# Nanobody mutations against 2-hydroxy-3-oxopropionate reductase

The binder covers a surface of Paenibacillus 2-hydroxy-3-oxopropionate reductase where strands and loops meet a helix, mixing hydrophobic side chains with lysines and asparagines. The structures and binding outcomes here are computed estimates, and none has been measured.

Target sequence: MKKIGFIGLGTMGAPMASNLLKAGYQVTVYNRTASKCNPLVEEGASQANTPKEAAAGQDTVITMVSNDDSIRSVFYGTDGLQESLQSGMTVIDCSTISPDLVKELAISIQAVGAKFLDAPVTGSKPAAVDGTLVFMVGGEAAVIKAQSDLFETLGKKVLPMGPNGSGAVAKLAHNTVVGINNIALAEASP

Starting nanobody: QVQLVESGGGLVQAGGSLRLSCAASGSSFLPLYQGWYRQAPGKERELVAAITILGIINYADSVKGRFTISRDNAKNTVYLQMNSLKPEDTAVYYCNFDIVDASSSDGSIYDYWGKGTPVTVSS

Predicted structure:
């Protein structure tokens, strides 16, 4: 029975955490706005008061937050998840953050013997709800394979992109194409 | 809509070589992940070789040193050069593209598969 710490319960994170609960994982949730945890607690989640508590004793810690500053806060801040990292844990960051920060996190996580995957997603809220996200993953192939059940719960496909940082770069390339498409549609309108 | 067409399969003696091609046609798209898979009778489909948008290449252990994946982005074509073929390489070979469709505004990733090209390696 796998224990999951889930940090970040926004538009995408909340349905992701809900799917893990429905699949029978033991999920501990944390969100900066504590009331966002309430629906997941009603579904059977435990609630943490800090990222450190959310990560303590977990097999896997998942982060799904908004930007580089948010990741730095949950990782390195007071009572940050870094304080609970141990050898044998895996951290999976699904946030959209800079490749430079991903590489920094990889170094910090590896220093304590934990494993790291940068695994940004594509899909909208319905895909998060339906468990049909696509993950663009940077990290070791063996670590990705070890998390197959988790990825199958949350999504329909895992695209291994290369070493840590490669998922973040792939997400930037993806976002650039989406931005160009939206600009082209706007310019075609009279 | 993207269509993938494989070519280059056939019958070859052990130790021989084949070159598979997979040409993509259709709307503009960004390929994030392009690969070759194979399925022998009674077995599950398995990855043979893949190349990512970053140019990072992964090979199955069973083909390392014998097979080479390459691509020509201008032609939207992916190749698999298969050297030193063994009877164990006998399978139907499928190409797969995972793409961001240029006509999509929501950023969805779609996977497309060719119909497959049979490869038979005789002893």
């Amino acid at each position: 029975m796998k224990k999951i710490g889930f940090i970040g319960l926004g538009t995408m994170g909340a349905p992701m955490a809900s799917n893990l609960l429905k699949a029978g994982y033991q999920v501990t949730v944390y969100n900066r706005t504590a009331s966002k945890c309430n629906p997941l607690v009603e579904e059977g989640a435990s609630q943490a008061n800090t990222p450190k508590e959310a990560a303590a004793g977990q097999d896997t810690v998942i982060t799904m937050v908004s930007n580089d500053d948010s990741i730095r806060s949950v990782f390195y801040g007071t009572d940050g998840l870094q304080e609970s990292l141990q050898s044998g844990m895996t951290v999976i960051d699904c946030s959209t953050i800079s490749p430079d920060l991903v590489k920094e996190l990889a170094i910090s996580i590896q220093a304590v013997g934990a494993k790291f995957l940068d695994a940004p997603v594509t899909g909208s809220k319905p895909a998060a709800v339906d468990g049909t996200l696509v993950f663009m993953v940077g990290g070791e192939a063996a670590v990705i394979k070890a998390q197959s059940d988790l990825f199958e719960t949350l999504g329909k496909k895992v695209l291994p992109m290369g070493p840590n940082g490669s998922g973040a770069v792939a997400k930037l390339a993806h976002n650039t194409v989406v931005g160009i498409n939206n600009i082209a549609l706007a310019e075609a309108s009279p | 809509q993207v269509q993938l067409v494989e070519s280059g399969g056939g019958l070859v003696q052990a130790g021989g070589s084949l070159r598979l091609s997979c040409a993509a046609s259709g709307s503009s798209f960004l390929p994030l992940y392009q690969g070759w898979y194979r399925q022998a009778p009674g077995k599950e489909r398995e990855l043979v070789a893949a190349i990512t948008i970053l140019g990072i290449i992964n090979y199955a252990d069973s083909v390392k040193g014998r097979f080479t994946i390459s691509r020509d982005n201008a032609k939207n074509t992916v190749y698999l050069q298969m050297n030193s073929l063994k009877p164990e390489d006998t399978a139907v070979y499928y190409c797969n593209f995972d793409i961001v469709d240029a006509s999509s505004s929501d950023g969805s990733i779609y996977d497309y598969w060719g119909k497959g090209t049979p490869v038979t390696v005789s002893s």

Numbering is sequential along each chain, without an antibody scheme. Each variant mutates the running best, initially the starting nanobody, and is compared with it.

## V100->F and S105->L

Q: In CDR3, V100 rests against target H174 and V177, while S105 grazes target V178, N182 and L185. Do V100->F and S105->L favour binding?

A: They are predicted to disfavour it and are dropped. The variant has no reliable pose, so crowding against the helix is only a guess.

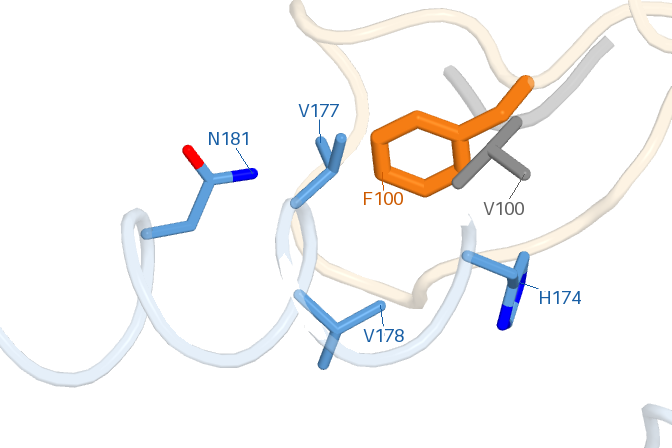
V100->F beside target H174, V177, V178 and N181, with the old side chain gray, the new one orange and target residues blue. Throughout, dashed lines are the polar contacts of just the one model drawn; the text counts only contacts that most of the models share.

## S103->Y and I109->R

Q: In CDR3, S103 has no lasting target contact, while I109 nestles among target T122, V134, M136, L159 and H174. Do S103->Y and I109->R make the binder stickier?

A: No, less sticky by prediction, and both are discarded. The pose is uncertain. Arginine's charge probably suits this largely hydrophobic patch poorly, though tyrosine may contribute.

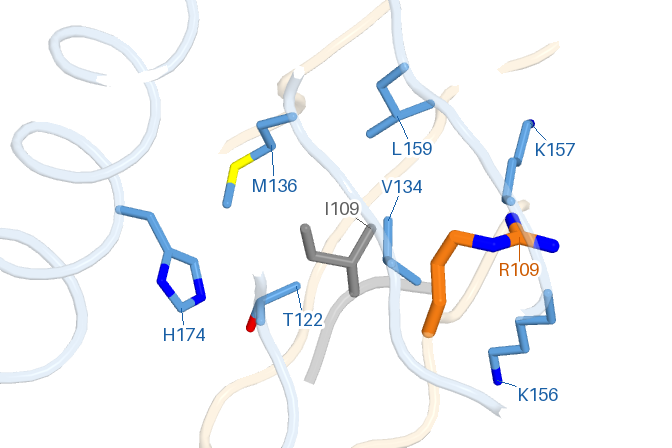
I109->R with target T122, V134, M136, L159 and H174.

## T52->Y

Q: T52, in CDR2, leans on target M161. Is T52->Y favourable?

A: Unfavourable in the model, so threonine stays. No dependable pose emerges; the ring may be too large for this spot.

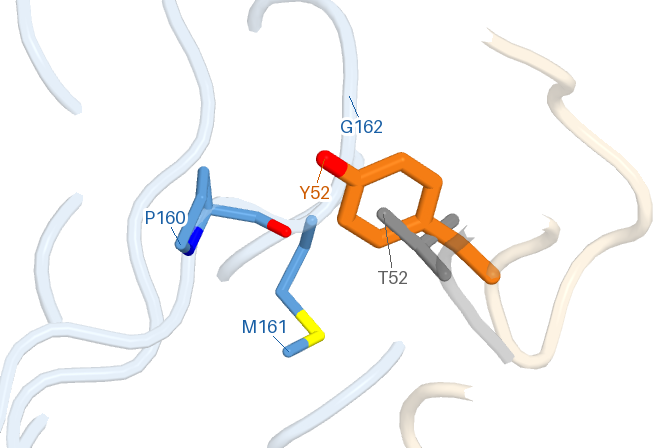
T52->Y beside target P160, M161 and G162.

## G107->S

Q: The backbone of G107, in CDR3, hydrogen-bonds to target T122 and H174. Is G107->S bad news?

A: It is predicted to be neutral news, and glycine stays. Serine keeps only the H174 bond, suggesting the T122 bond is dispensable.

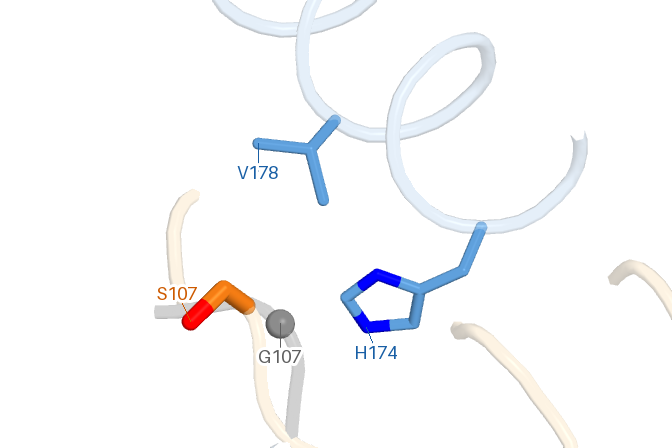
G107->S near target H174 and V178.

## D111->Y

Q: D111, in CDR3, forms a salt bridge with target K157. Does D111->Y favour binding?

A: It is expected to disfavour binding and is dropped. The pose is unresolved, but losing the negative charge opposite the lysine is a likely cause.

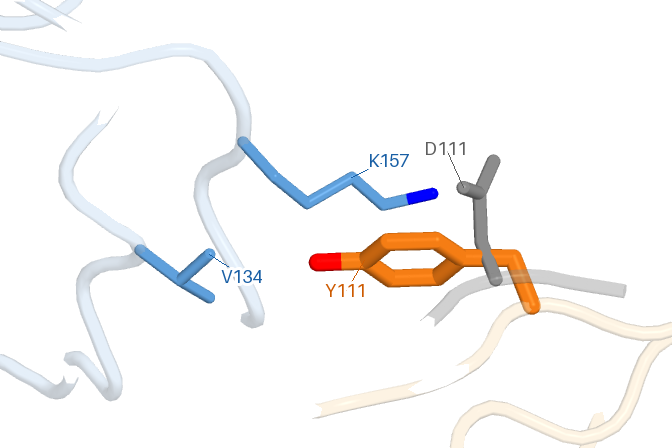
D111->Y with target V134 and K157.

## I99->V and A102->L

Q: In CDR3, I99 makes no consistent target contact, and A102's backbone hydrogen-bonds to target N181. Do I99->V and A102->L make the binder stickier?

A: Yes, stickier by prediction, and this becomes the running best. L102 keeps the bond and adds packing against N181, while V99 still lacks a lasting contact. Binder S105 gains a backbone bond to target N182, and binder G107 loses its bond to T122. Leucine's extra surface plausibly helps, but neither mutation is tested alone.

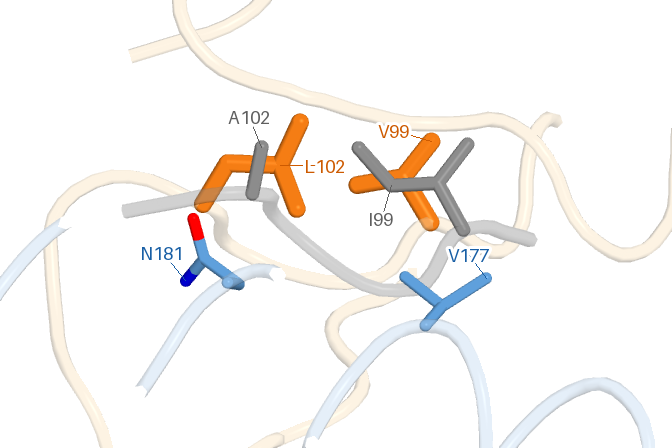
A102->L and I99->V with target V177 and N181.

## Y33->W and T52->M

Q: Y33, in CDR1, lies against target L159 and P160, and T52 against target M161. Are Y33->W and T52->M favourable?

A: They are computed to be unfavourable and are set aside. No trustworthy pose results. Both add bulk along the same target stretch, which may overfill it.

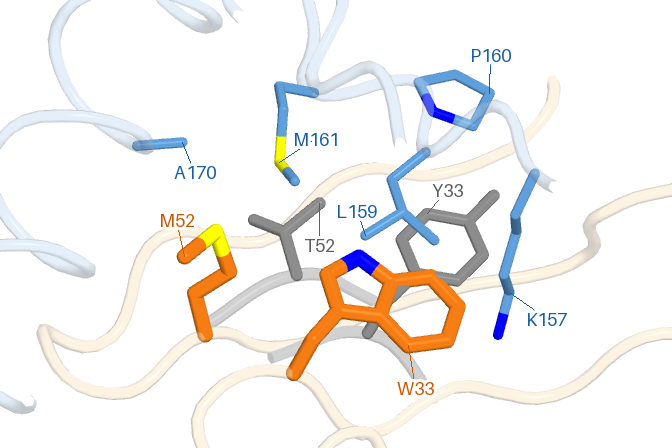
Y33->W and T52->M with target L159, P160 and M161.

## S105->G

Q: S105 now bonds through its backbone to target N182. Is S105->G bad news?

A: No, predicted binding is about the same, and serine stays. Glycine preserves the bond, which needs no side chain, although binder S104 loses its backbone bond to target N181.

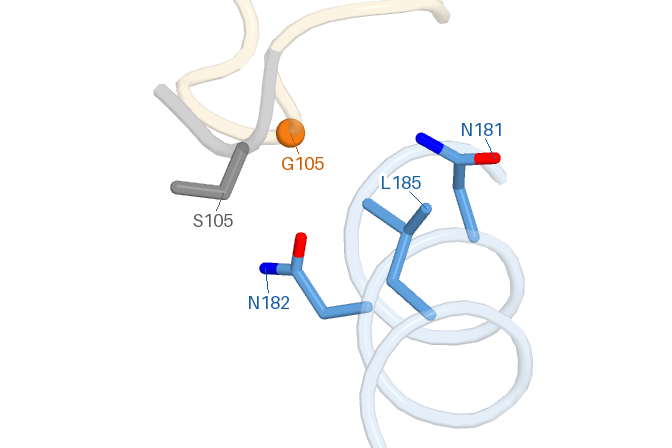
S105->G near target N181, N182 and L185.

## L30->F

Q: L30, in CDR1, touches target V177. Does L30->F favour binding?

A: It favours binding in the model and joins the running best. F30 still meets V177, and binder I53 now contacts target A170. The broader ring may cover the hydrophobic helix face better.

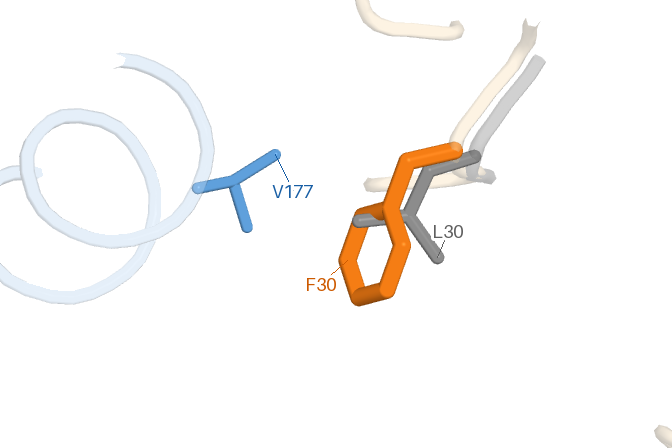
L30->F beside target V177.

## I56->V

Q: I56, in CDR2, sits against target G162. Does I56->V make the binder stickier?

A: No, about equally sticky by prediction, so isoleucine remains. Valine touches target M161 and G162, while binder I53 loses its packing against A170. These changes may offset each other.

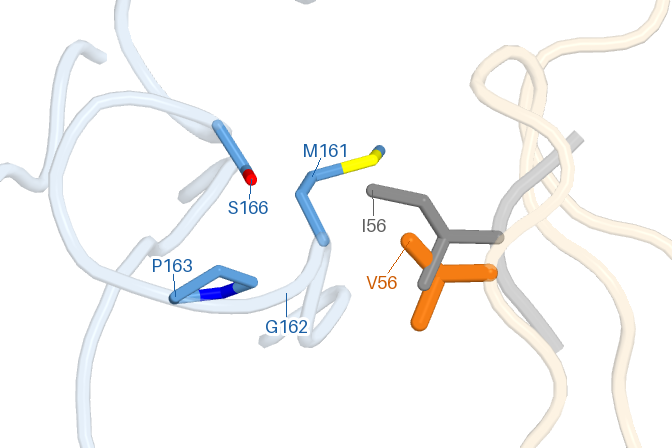
I56->V with target M161, G162, P163 and S166.

## T52->N and N58->E

Q: In CDR2, T52 contacts target M161, and N58 only brushes target P160. Are T52->N and N58->E favourable?

A: Favourable, as computed, and both enter the running best. N52 keeps the M161 contact and hydrogen-bonds to the backbone of P160 and M161; E58 remains peripheral. Binder V100 regains contact with target H174, binder I109 adds a backbone bond to target K156, and binder I53 slips from A170. A compact amide suits exposed backbone, making N52 the likelier contributor, though it is not isolated.

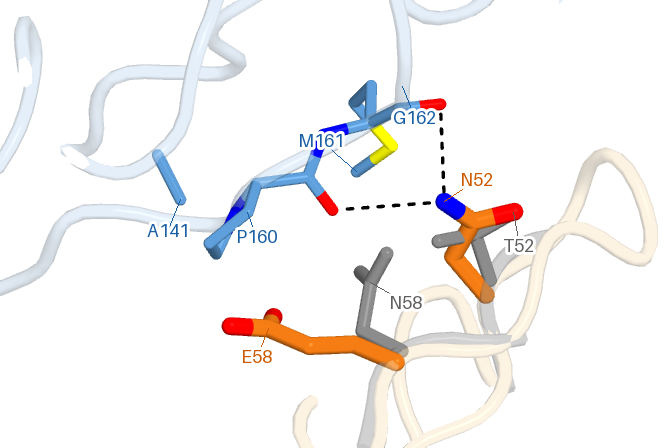
T52->N and N58->E with target P160, M161 and G162.

## Y33->R

Q: Y33 covers target L159 and P160. Is Y33->R bad news?

A: Yes, predicted binding suffers, and tyrosine stays. Arginine retains only P160, and the bonds from binder N52 to target P160 and binder I109 to target K156 disappear. A flexible, charged chain probably covers leucine less well than a ring does.

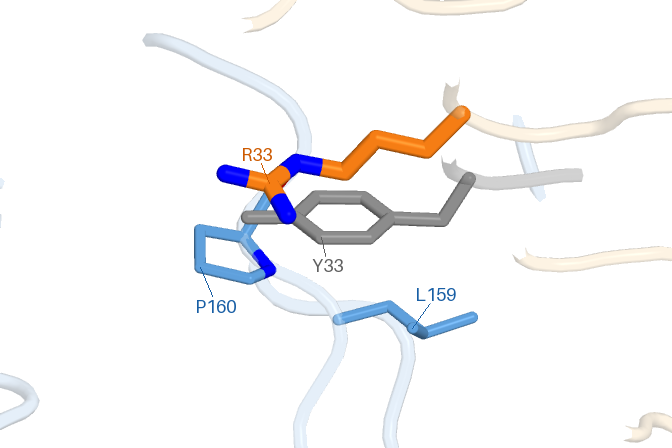
Y33->R beside target L159 and P160.

## I53->R

Q: I53, in CDR2, lightly skims target M161, A170 and A173. Does I53->R favour binding?

A: It is predicted to disfavour binding strongly and is rejected. Arginine finds no stable target contact. The light contacts lost hardly explain so large a drop; placing a charge beside nonpolar residues may be costly.

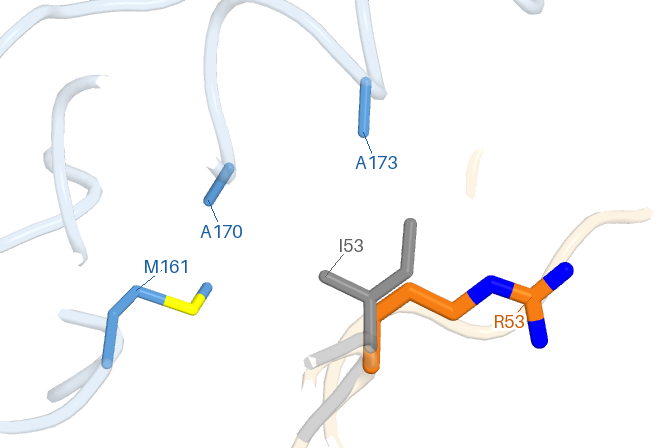
I53->R near target M161, A170 and A173.

## D98->F and V100->M

Q: In CDR3, D98 forms a salt bridge with target K157 and touches L159, while V100 meets target H174. Do D98->F and V100->M make the binder stickier?

A: No, less sticky in the model, and neither is kept. F98 lies against K157 and L159 without the salt bridge, and M100 reaches H174, V177 and V178. Binder I109 loses its packing against target V134 and H174 and its K156 bond. The new packing apparently cannot repay these losses.

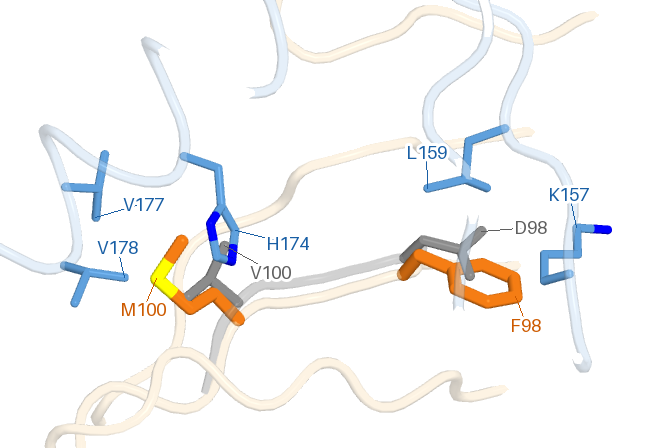
D98->F and V100->M with target K157, L159, H174, V177 and V178.

## V100->L and L102->T

Q: V100 touches target H174, and L102 both packs against target N181 and bonds to it through the backbone. Are V100->L and L102->T favourable?

A: Unfavourable by prediction, so both are dropped. L100 extends to target V177 and V178, and T102 keeps both interactions with N181, but binder S105 loses its bond to target N182. Either mutation might shift the loop.

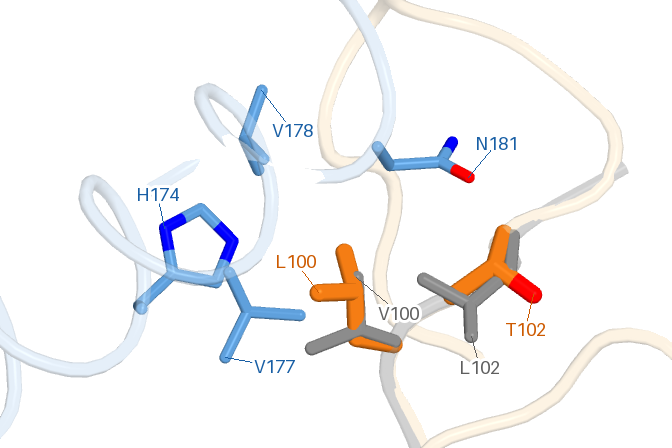
V100->L and L102->T with target H174, V177, V178 and N181.

## Y33->F and D98->A

Q: Y33 rests on target L159 and P160, while D98 pairs with target K157 and touches L159. Are Y33->F and D98->A bad news?

A: Yes, binding is expected to suffer, and the running best stands. F33 keeps both contacts, but A98 keeps only L159. Binder L32, I53 and N96 gain contacts with target H174, A173 and K157 respectively, while binder N52, L54 and I56 lose their links to target P160, S166 and G162. The missing salt bridge is a plausible cause, though tyrosine's hydroxyl may also matter.

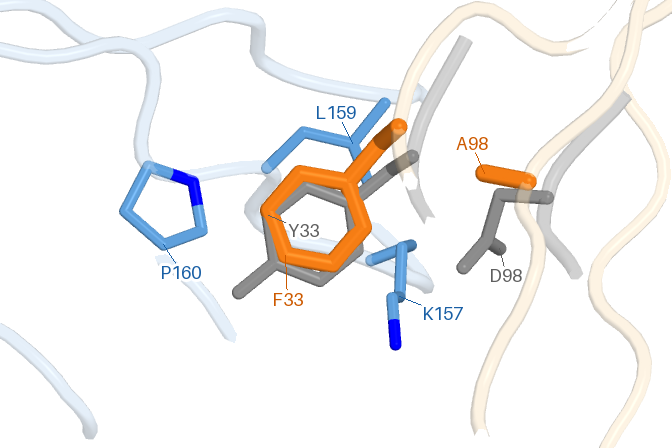
Y33->F and D98->A with target K157, L159 and P160.

## The overall best

The best design carries L30->F, T52->N, N58->E, I99->V and A102->L. It is predicted to bind far better than the start, with a confidently modelled interface.

Final sequence: QVQLVESGGGLVQAGGSLRLSCAASGSSFFPLYQGWYRQAPGKERELVAAINILGIIEYADSVKGRFTISRDNAKNTVYLQMNSLKPEDTAVYYCNFDVVDLSSSDGSIYDYWGKGTPVTVSS

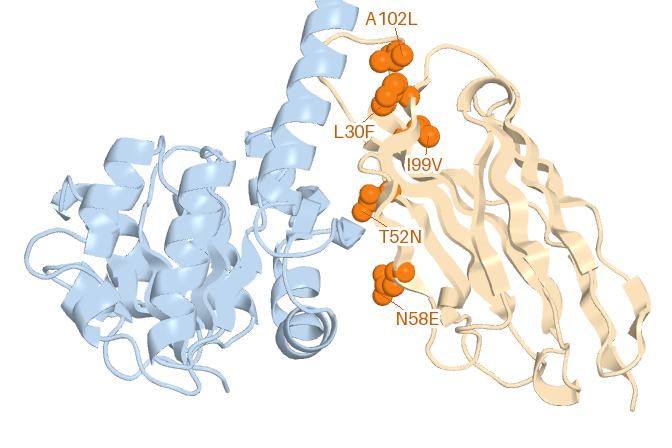
The final complex, with the target pale blue, the binder pale orange and side chains that differ from the start as orange spheres.

## What this target wants

The predictions favour hydrophobic cover from the binder: F30 on target V177, Y33 on L159 and P160, L54 on S166 and V169, and I109 on T122, V134 and H174. They also favour acidic binder residues at 98 and 111 facing target K157, and a compact asparagine at binder 52 beside the target's P160 and M161 backbone. CDR3's backbone bonds to target H174, N181 and N182, with binder L102 adding packing against N181.

Small substitutions at binder 56, 105 and 107 look neutral. The predictions argue against arginine at binder 33, 53 or 109, bulk at 52, enlarging V100 and removing either acid, although several of these lessons rest on paired mutations.